An asparagine in a loop of the target, close to two aspartates, was touched by two of the binder's helices at once. The target was an ACP-like domain-containing protein from Neisseriaceae, and the binder an 89-residue minibinder. All structures and binding outcomes here were estimated by computation, and none was measured.

Target sequence: MKTIVKALATIALATVATASFAKSSPVNAAQVTSTKTVNYVCQDGRVAVKYGFNAAGVPVNAIAKVNGATRVMKYDMSRSDNVDAFFKDAAGYRLNADAFERNSVHKTAINITSPRNDLVFKNCSPR

Starting binder: QDLRGLSPAGRREFRERRREEMHERFLAALRLMAEELRRTGELTQESVDEILRRTGLSPADFVIFIYFNYGVFAGSLEEAVEVAAEIVQ

Backbone model:
């Protein structure tokens, strides 16, 4: 049995109501510990996307060939939540999907948009 | 899958309800973690796994909840639980 947390002393618990935290992206959270590739059939063709996941199964990146270039689209922490997942690269290409994790990515549909908001890959279903 | 045949307004409403449901599960998980800490003085991997199972959350769900609500992107379930424990203690 592995202990994650031990309770603070009783007196300290009664007086400690403040947690010090700020939004951060520790190196450990961005570390890819597993990958999965999903092949999609889309309205406008086919695309394969290689997803990286951290130790908790949260996506970190999505790598795909889009418009003739390999694009590394990073998980967008400012927009993603438990319902929606968004990824973007430096040029503004985006991958959009309902939220998924390592164990559900194989059944999650996506689209990919250009920096101009054109759908480069529309209505993509995992093969 | 539950979005098949929905209008744009229907899709927004479904997403909003899904967010509310997930938030309720997160709050339930935090309450159970606080109770476990009070009862046993610790959170173990086994107790955390059971709490997540009982509340219908995956490890990834919980990590994302911690980030969305408190701004800390944990690299593991253990790190997210450490943050949660600071919040509930």
């Amino acid at each position: 049995m592995k202990t994650i947390v031990k309770a603070l002393a009783t007196i300290a618990l009664a007086t400690v109501a403040t947690a010090s935290f700020a939004k951060s992206s520790p190196v450990n959270a961005a570390q890819v510990t597993s990958t999965k590739t999903v092949n999609y059939v889309c309205q406008d063709g086919r695309v394969a996307v290689k997803y990286g996941f951290n130790a908790a199964g949260v996506p970190v990146n999505a790598i795909a060939k889009v418009n003739g270039a390999t694009r590394v689209m990073k998980y967008d922490m400012s927009r993603s939540d438990n319902v929606d997942a968004f990824f973007k690269d430096a040029a503004g290409y985006r991958l959009n999907a309902d939220a998924f994790e390592r164990n559900s990515v194989h059944k999650t549909a996506i689209n990919i948009t250009s920096p101009r908001n054109d759908l480069v890959f529309k209505n993509c279903s995992p093969r | 899958q539950d979005l098949r045949g929905l209008s744009p307004a229907g899709r927004r409403e479904f997403r909003e309800r899904r967010r509310e449901e997930m938030h309720e599960r997160f709050l339930a998980a935090l309450r159970l973690m606080a109770e476990e800490l009070r009862r046993t003085g610790e959170l173990t991997q086994e107790s955390v796994d059971e709490i997540l199972r009982r509340t219908g959350l995956s490890p990834a769900d919980f990590v994302i909840f911690i980030y969305f609500n408190y701004g800390v992107f944990a690299g593991s379930l253990e790190e997210a639980v450490e943050v949660a424990a600071e919040i509930v203690q």

Binder helices 1 and 3 met at that asparagine, target N82, while binder R15 and R19 formed salt bridges in the adjoining acidic patch (target D81, D84 and D98). Helix 3 also covered target A56, V58 and M77, and a short binder strand paired with the target's N-terminal segment. Each step mutated the reference, the best binder so far, which was initially the starting design.

## Step 1: L37E

L37E left predicted affinity about level, so the reference stood. The helix 1 leucine had rested against target A7, whereas glutamate found no lasting partner. The pose shifted, and hydrogen bonds from binder G41 and E42 to target A7 and T3 disappeared, at no apparent cost.

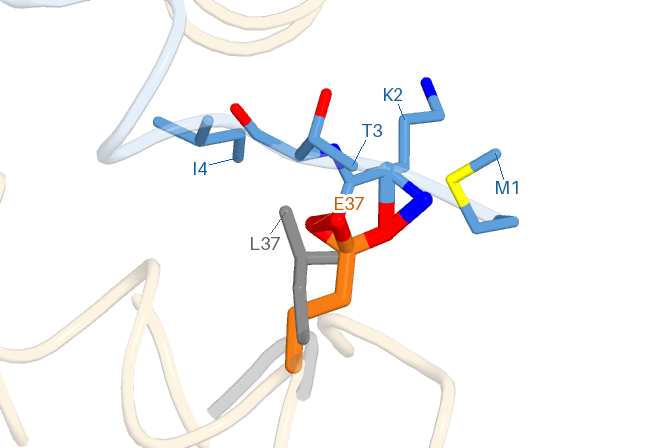
L37E near target M1, K2, T3 and I4, with the old binder laid onto the new pose (old side chain gray, new orange, target residues blue). The close-ups each come from a single predicted structure, whose polar contacts are dashed; the text goes by what most predictions agree on, which may be fewer bonds.

## Step 2: S76A

S76A was predicted to diminish binding and was dropped. The loop serine had only grazed target A56; alanine lost that contact, and the binder sat differently. The hydroxyl may have helped shape the loop.

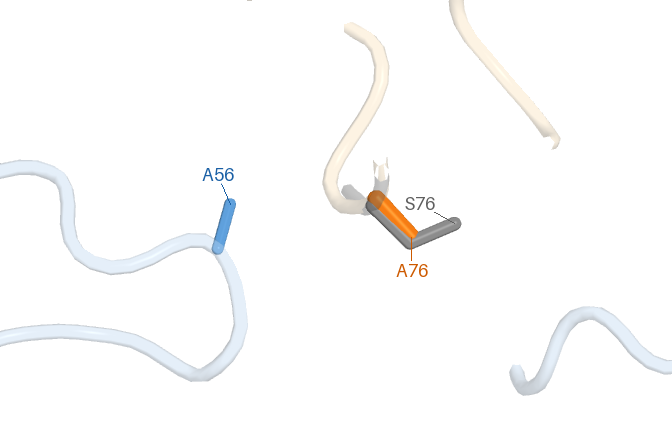
S76A beside target A56, with the old binder overlaid on the new pose.

## Step 3: V63M

With V63M the modelled interaction got weaker, and valine stayed. Both side chains lay against target A56 and V58 from helix 3, but binder V48 lost target I4, and binder Q89 lost its hydrogen bond to target L8. The longer methionine may have nudged the rest of the interface out of place.

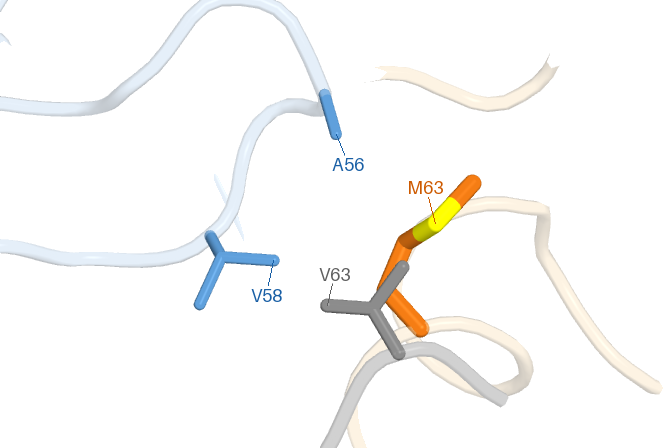
V63M with target A56 and V58.

## Step 4: D61Y and A74W

Together, D61Y and A74W made a far poorer predicted binder and were discarded. Binder D61 in helix 3 had made a backbone hydrogen bond to target N82, and loop residue A74 had brushed target A29 and N54. The variant had no reliable placement. Crowding by the aromatic rings was plausible, but neither mutation could be blamed alone.

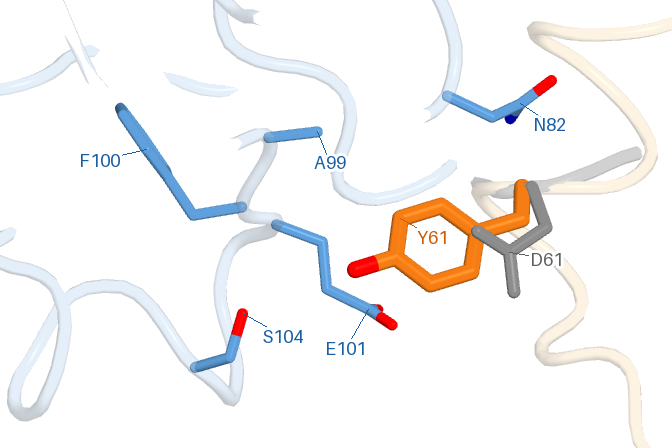
D61Y laid onto the earlier pose, with target N82, A99, F100, E101 and S104.

## Step 5: F65T and G71Y

After F65T and G71Y, predicted affinity fell sharply, and neither was kept. Binder F65 in helix 3 had leaned on target N82, while loop residue G71 had no regular partner. The variant's pose was too uncertain to reveal a cause, though replacing a flexible glycine can strain a loop.

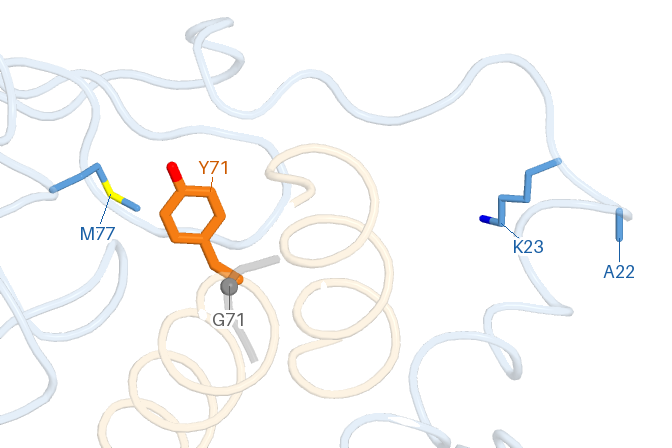
G71Y with target A22, K23 and M77.

## Step 6: F73L

Predicted affinity was lower with F73L, so phenylalanine remained. Its ring had reached from a binder loop to target A29, V58 and M77, whereas leucine reached only A29. Losing one or both of the other hydrophobic contacts probably contributed.

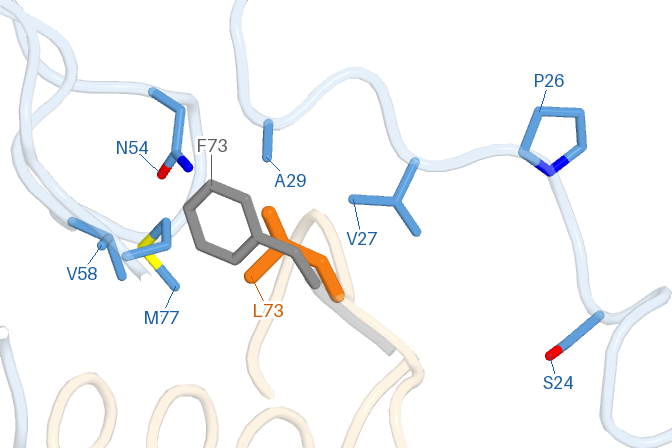
F73L among target residues including A29, V58 and M77.

## Step 7: G75Y

G75Y made little difference to predicted binding and was not adopted. The loop glycine had skimmed target N28, A29 and N54 through A56. Tyrosine packed against target Q31 and hydrogen-bonded to it, but binder F73 lost target A29, perhaps offsetting the gain.

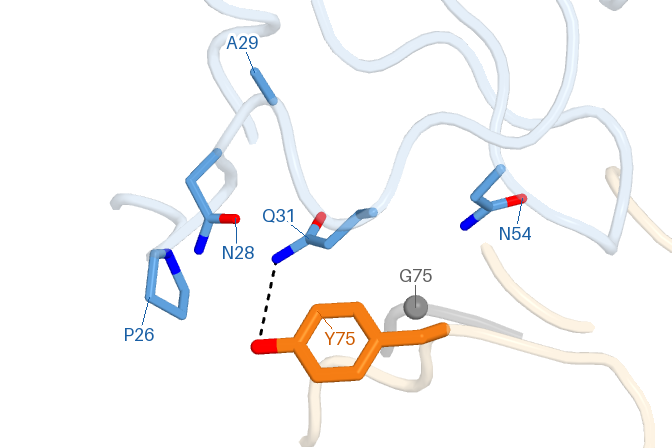
G75Y with target P26, N28, A29, Q31 and N54.

## Step 8: V81Y

V81Y gave a comparable predicted binder, leaving the reference in place. Tyrosine in helix 4 covered target I4, as valine had. Binder L77 gained target A56, while binder E78 lost target I4 and binder Q89 lost its hydrogen bond to target L8. The larger side chain appeared to fit without adding much.

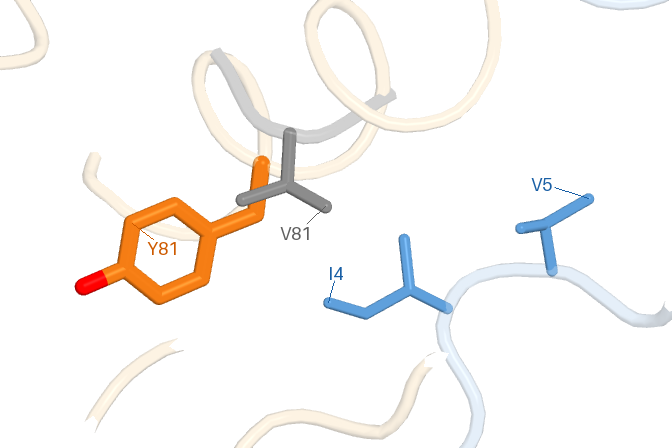
V81Y beside target I4 and V5.

## Step 9: R15K

R15K was predicted to boost binding greatly, and the variant became the reference. Like arginine, lysine in helix 1 lay against target V83 and formed salt bridges with D84 and D98, and it added packing against D84. Its smaller charged group may have fitted this acidic patch better, although so modest a contact change did not explain so large a gain.

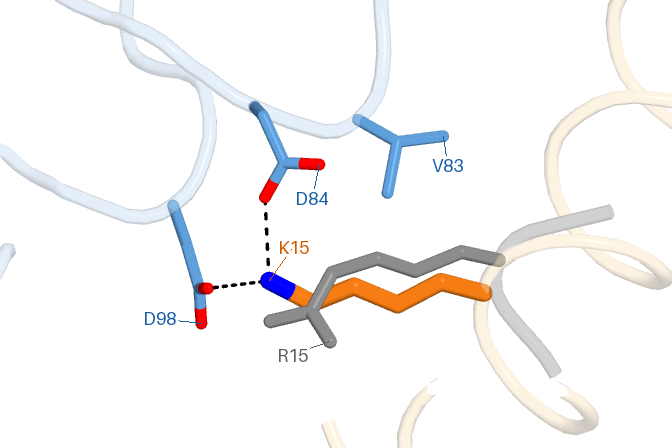
R15K with target V83, D84 and D98.

## Step 10: D61Q

Predicted affinity rose with D61Q, which joined R15K in the reference. Aspartate had hydrogen-bonded to target N82 but placed a negative charge near target E101. Neutral glutamine kept the backbone hydrogen bond, traded the other for packing on N82, and probably relieved the repulsion. Elsewhere, binder E46 gained target M1, while binder M22 lost target N82 and binder E78 lost its salt bridge to target K2.

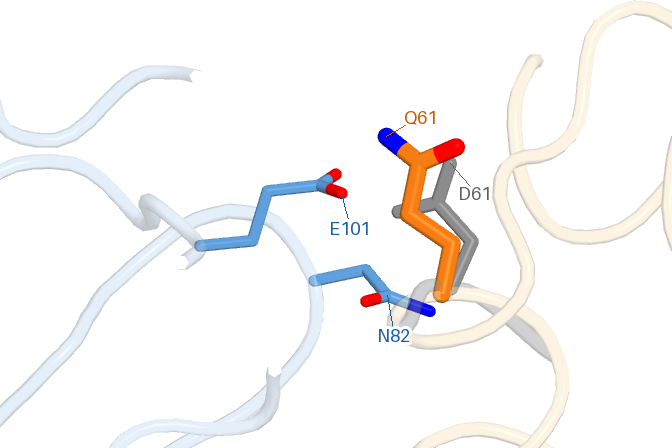
D61Q with target N82 and E101.

## Step 11: E82Q

E82Q left the modelled interaction essentially unchanged and was set aside. Both side chains in helix 4 only grazed target I4 and V5, suggesting that charge mattered little at this edge.

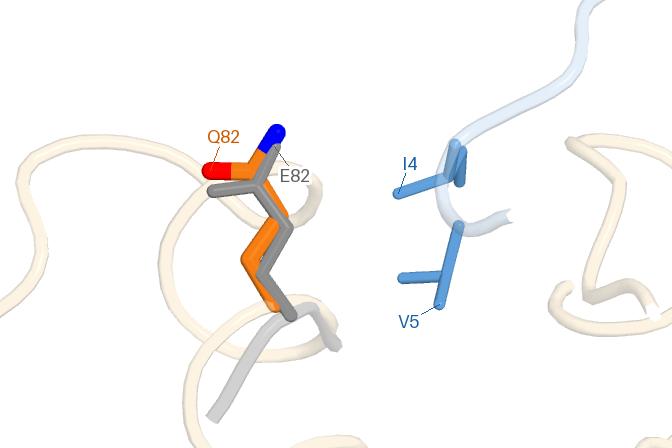
E82Q near target I4 and V5.

## Step 12: F73V and Q89A

With F73V and Q89A, predicted affinity held steady, as did the reference. Valine lost target A29 and V58 but kept M77, and alanine at the binder's C terminus gave up a hydrogen bond to the backbone of target L8. The contrast with F73L hinted that M77 was the important partner, though the second mutation and the newer reference clouded that comparison.

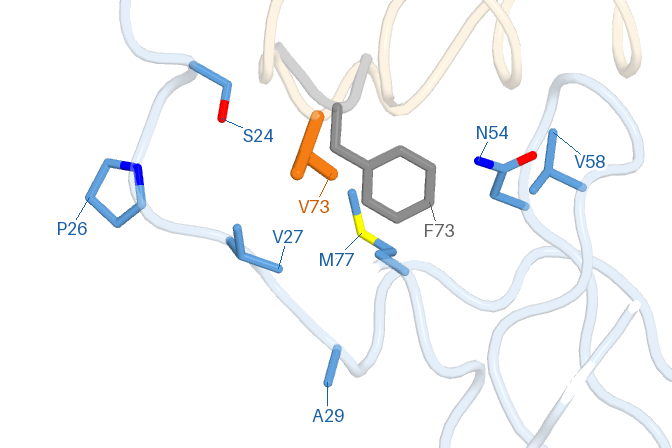
F73V among target residues including A29, V58 and M77.

## Step 13: S58T and F65E

S58T with F65E made the modelled interaction stronger, and both entered the reference. In the loop, threonine preserved serine's hydrogen bond to target E101 and added packing against it. In helix 3, glutamate replaced ring packing on target N82 with a hydrogen bond, a natural match for an amide. Binder M22 regained target N82, and binder E46 lost target M1. Either mutation, or both, could have supplied the gain.

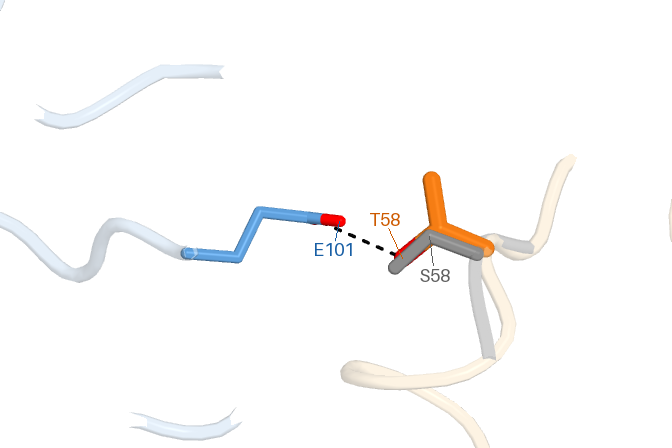
S58T beside target E101.

## Step 14: R19V

Predicted affinity scarcely moved with R19V, and arginine was retained. Valine in helix 1 still touched target V83 but could not form arginine's salt bridges with D81 and D84. Those bridges apparently contributed little on balance.

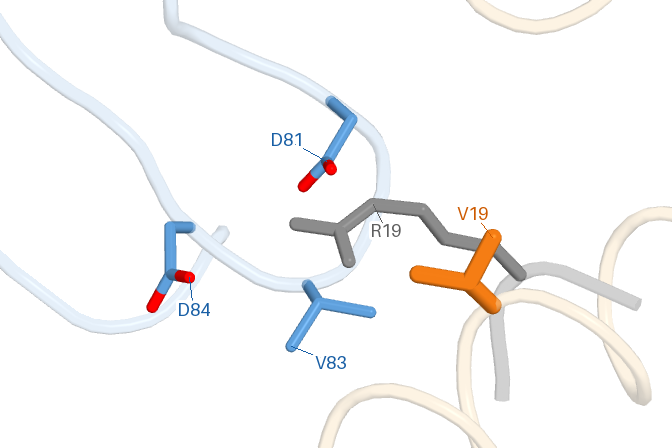
R19V with target D81, V83 and D84.

## Step 15: Q89L

Q89L was predicted to leave binding much as it was and was not carried forward. In this reference, the terminal glutamine only brushed target V5, A7 and L8. Leucine made no persistent contact, so there seemed to be little to lose or gain.

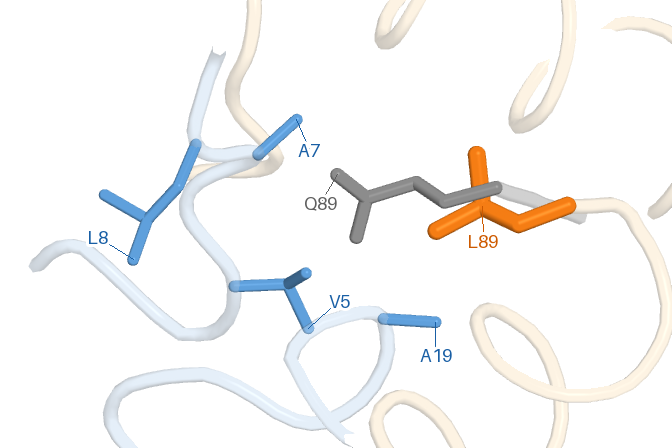
Q89L with target V5, A7, L8 and A19.

## Step 16: A74L and E86M

A74L and E86M yielded a similar predicted binder, and the reference stayed. Leucine lost alanine's backbone hydrogen bond to target N54, only skimming that residue and A29. Methionine in helix 4 settled against target F21, which glutamate had hardly reached. Binder G75 gained a backbone hydrogen bond with target A56, and binder E46 met target M1. These gains and losses may have cancelled.

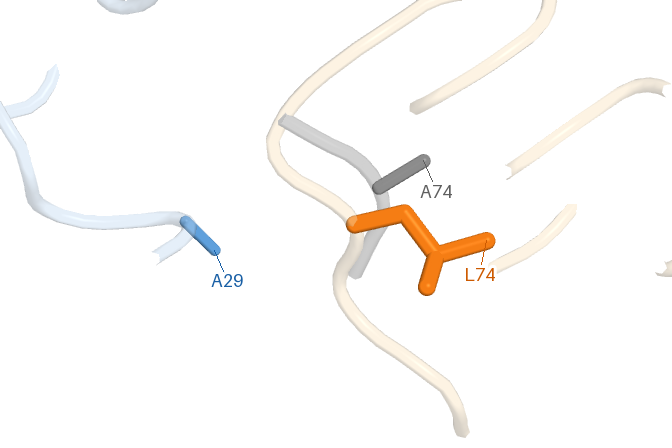
A74L beside target A29.

## The final design

The best design came from step 13 and carried R15K, S58T, D61Q and F65E. Its predicted affinity was far higher than that of the start, and its interface was modelled with confidence.

Final binder: QDLRGLSPAGRREFKERRREEMHERFLAALRLMAEELRRTGELTQESVDEILRRTGLTPAQFVIEIYFNYGVFAGSLEEAVEVAAEIVQ

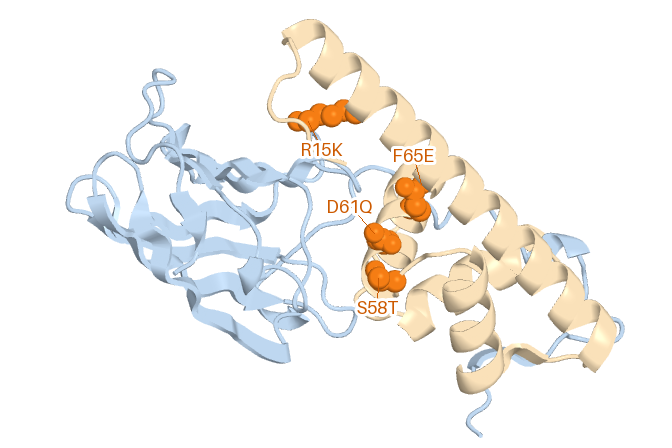
The final complex, with the target pale blue, the binder pale orange and side chains that differ from the start as orange spheres.

## What the target wanted from a binder

The predictions most clearly favored lysine at binder position 15, against target V83 and D84. Around target N82 and E101 they favored polar side chains: neutral glutamine at 61, and threonine at 58 with glutamate at 65, the last two supported only as a pair.

The favored design also held binder V63 against target A56 and V58, and binder F73 against target M77. Binder G41, L43 and Q45 made backbone hydrogen bonds to the target's N-terminal segment, though no step mutated them.

The predictions disfavored aspartate at 61 near target E101, methionine at 63, leucine at 73, alanine at 76 and, most strongly, the pairs D61Y with A74W and F65T with G71Y. The substitutions tried at binder positions 19, 37, 75, 81, 82 and 89 were tolerated but brought no predicted gain.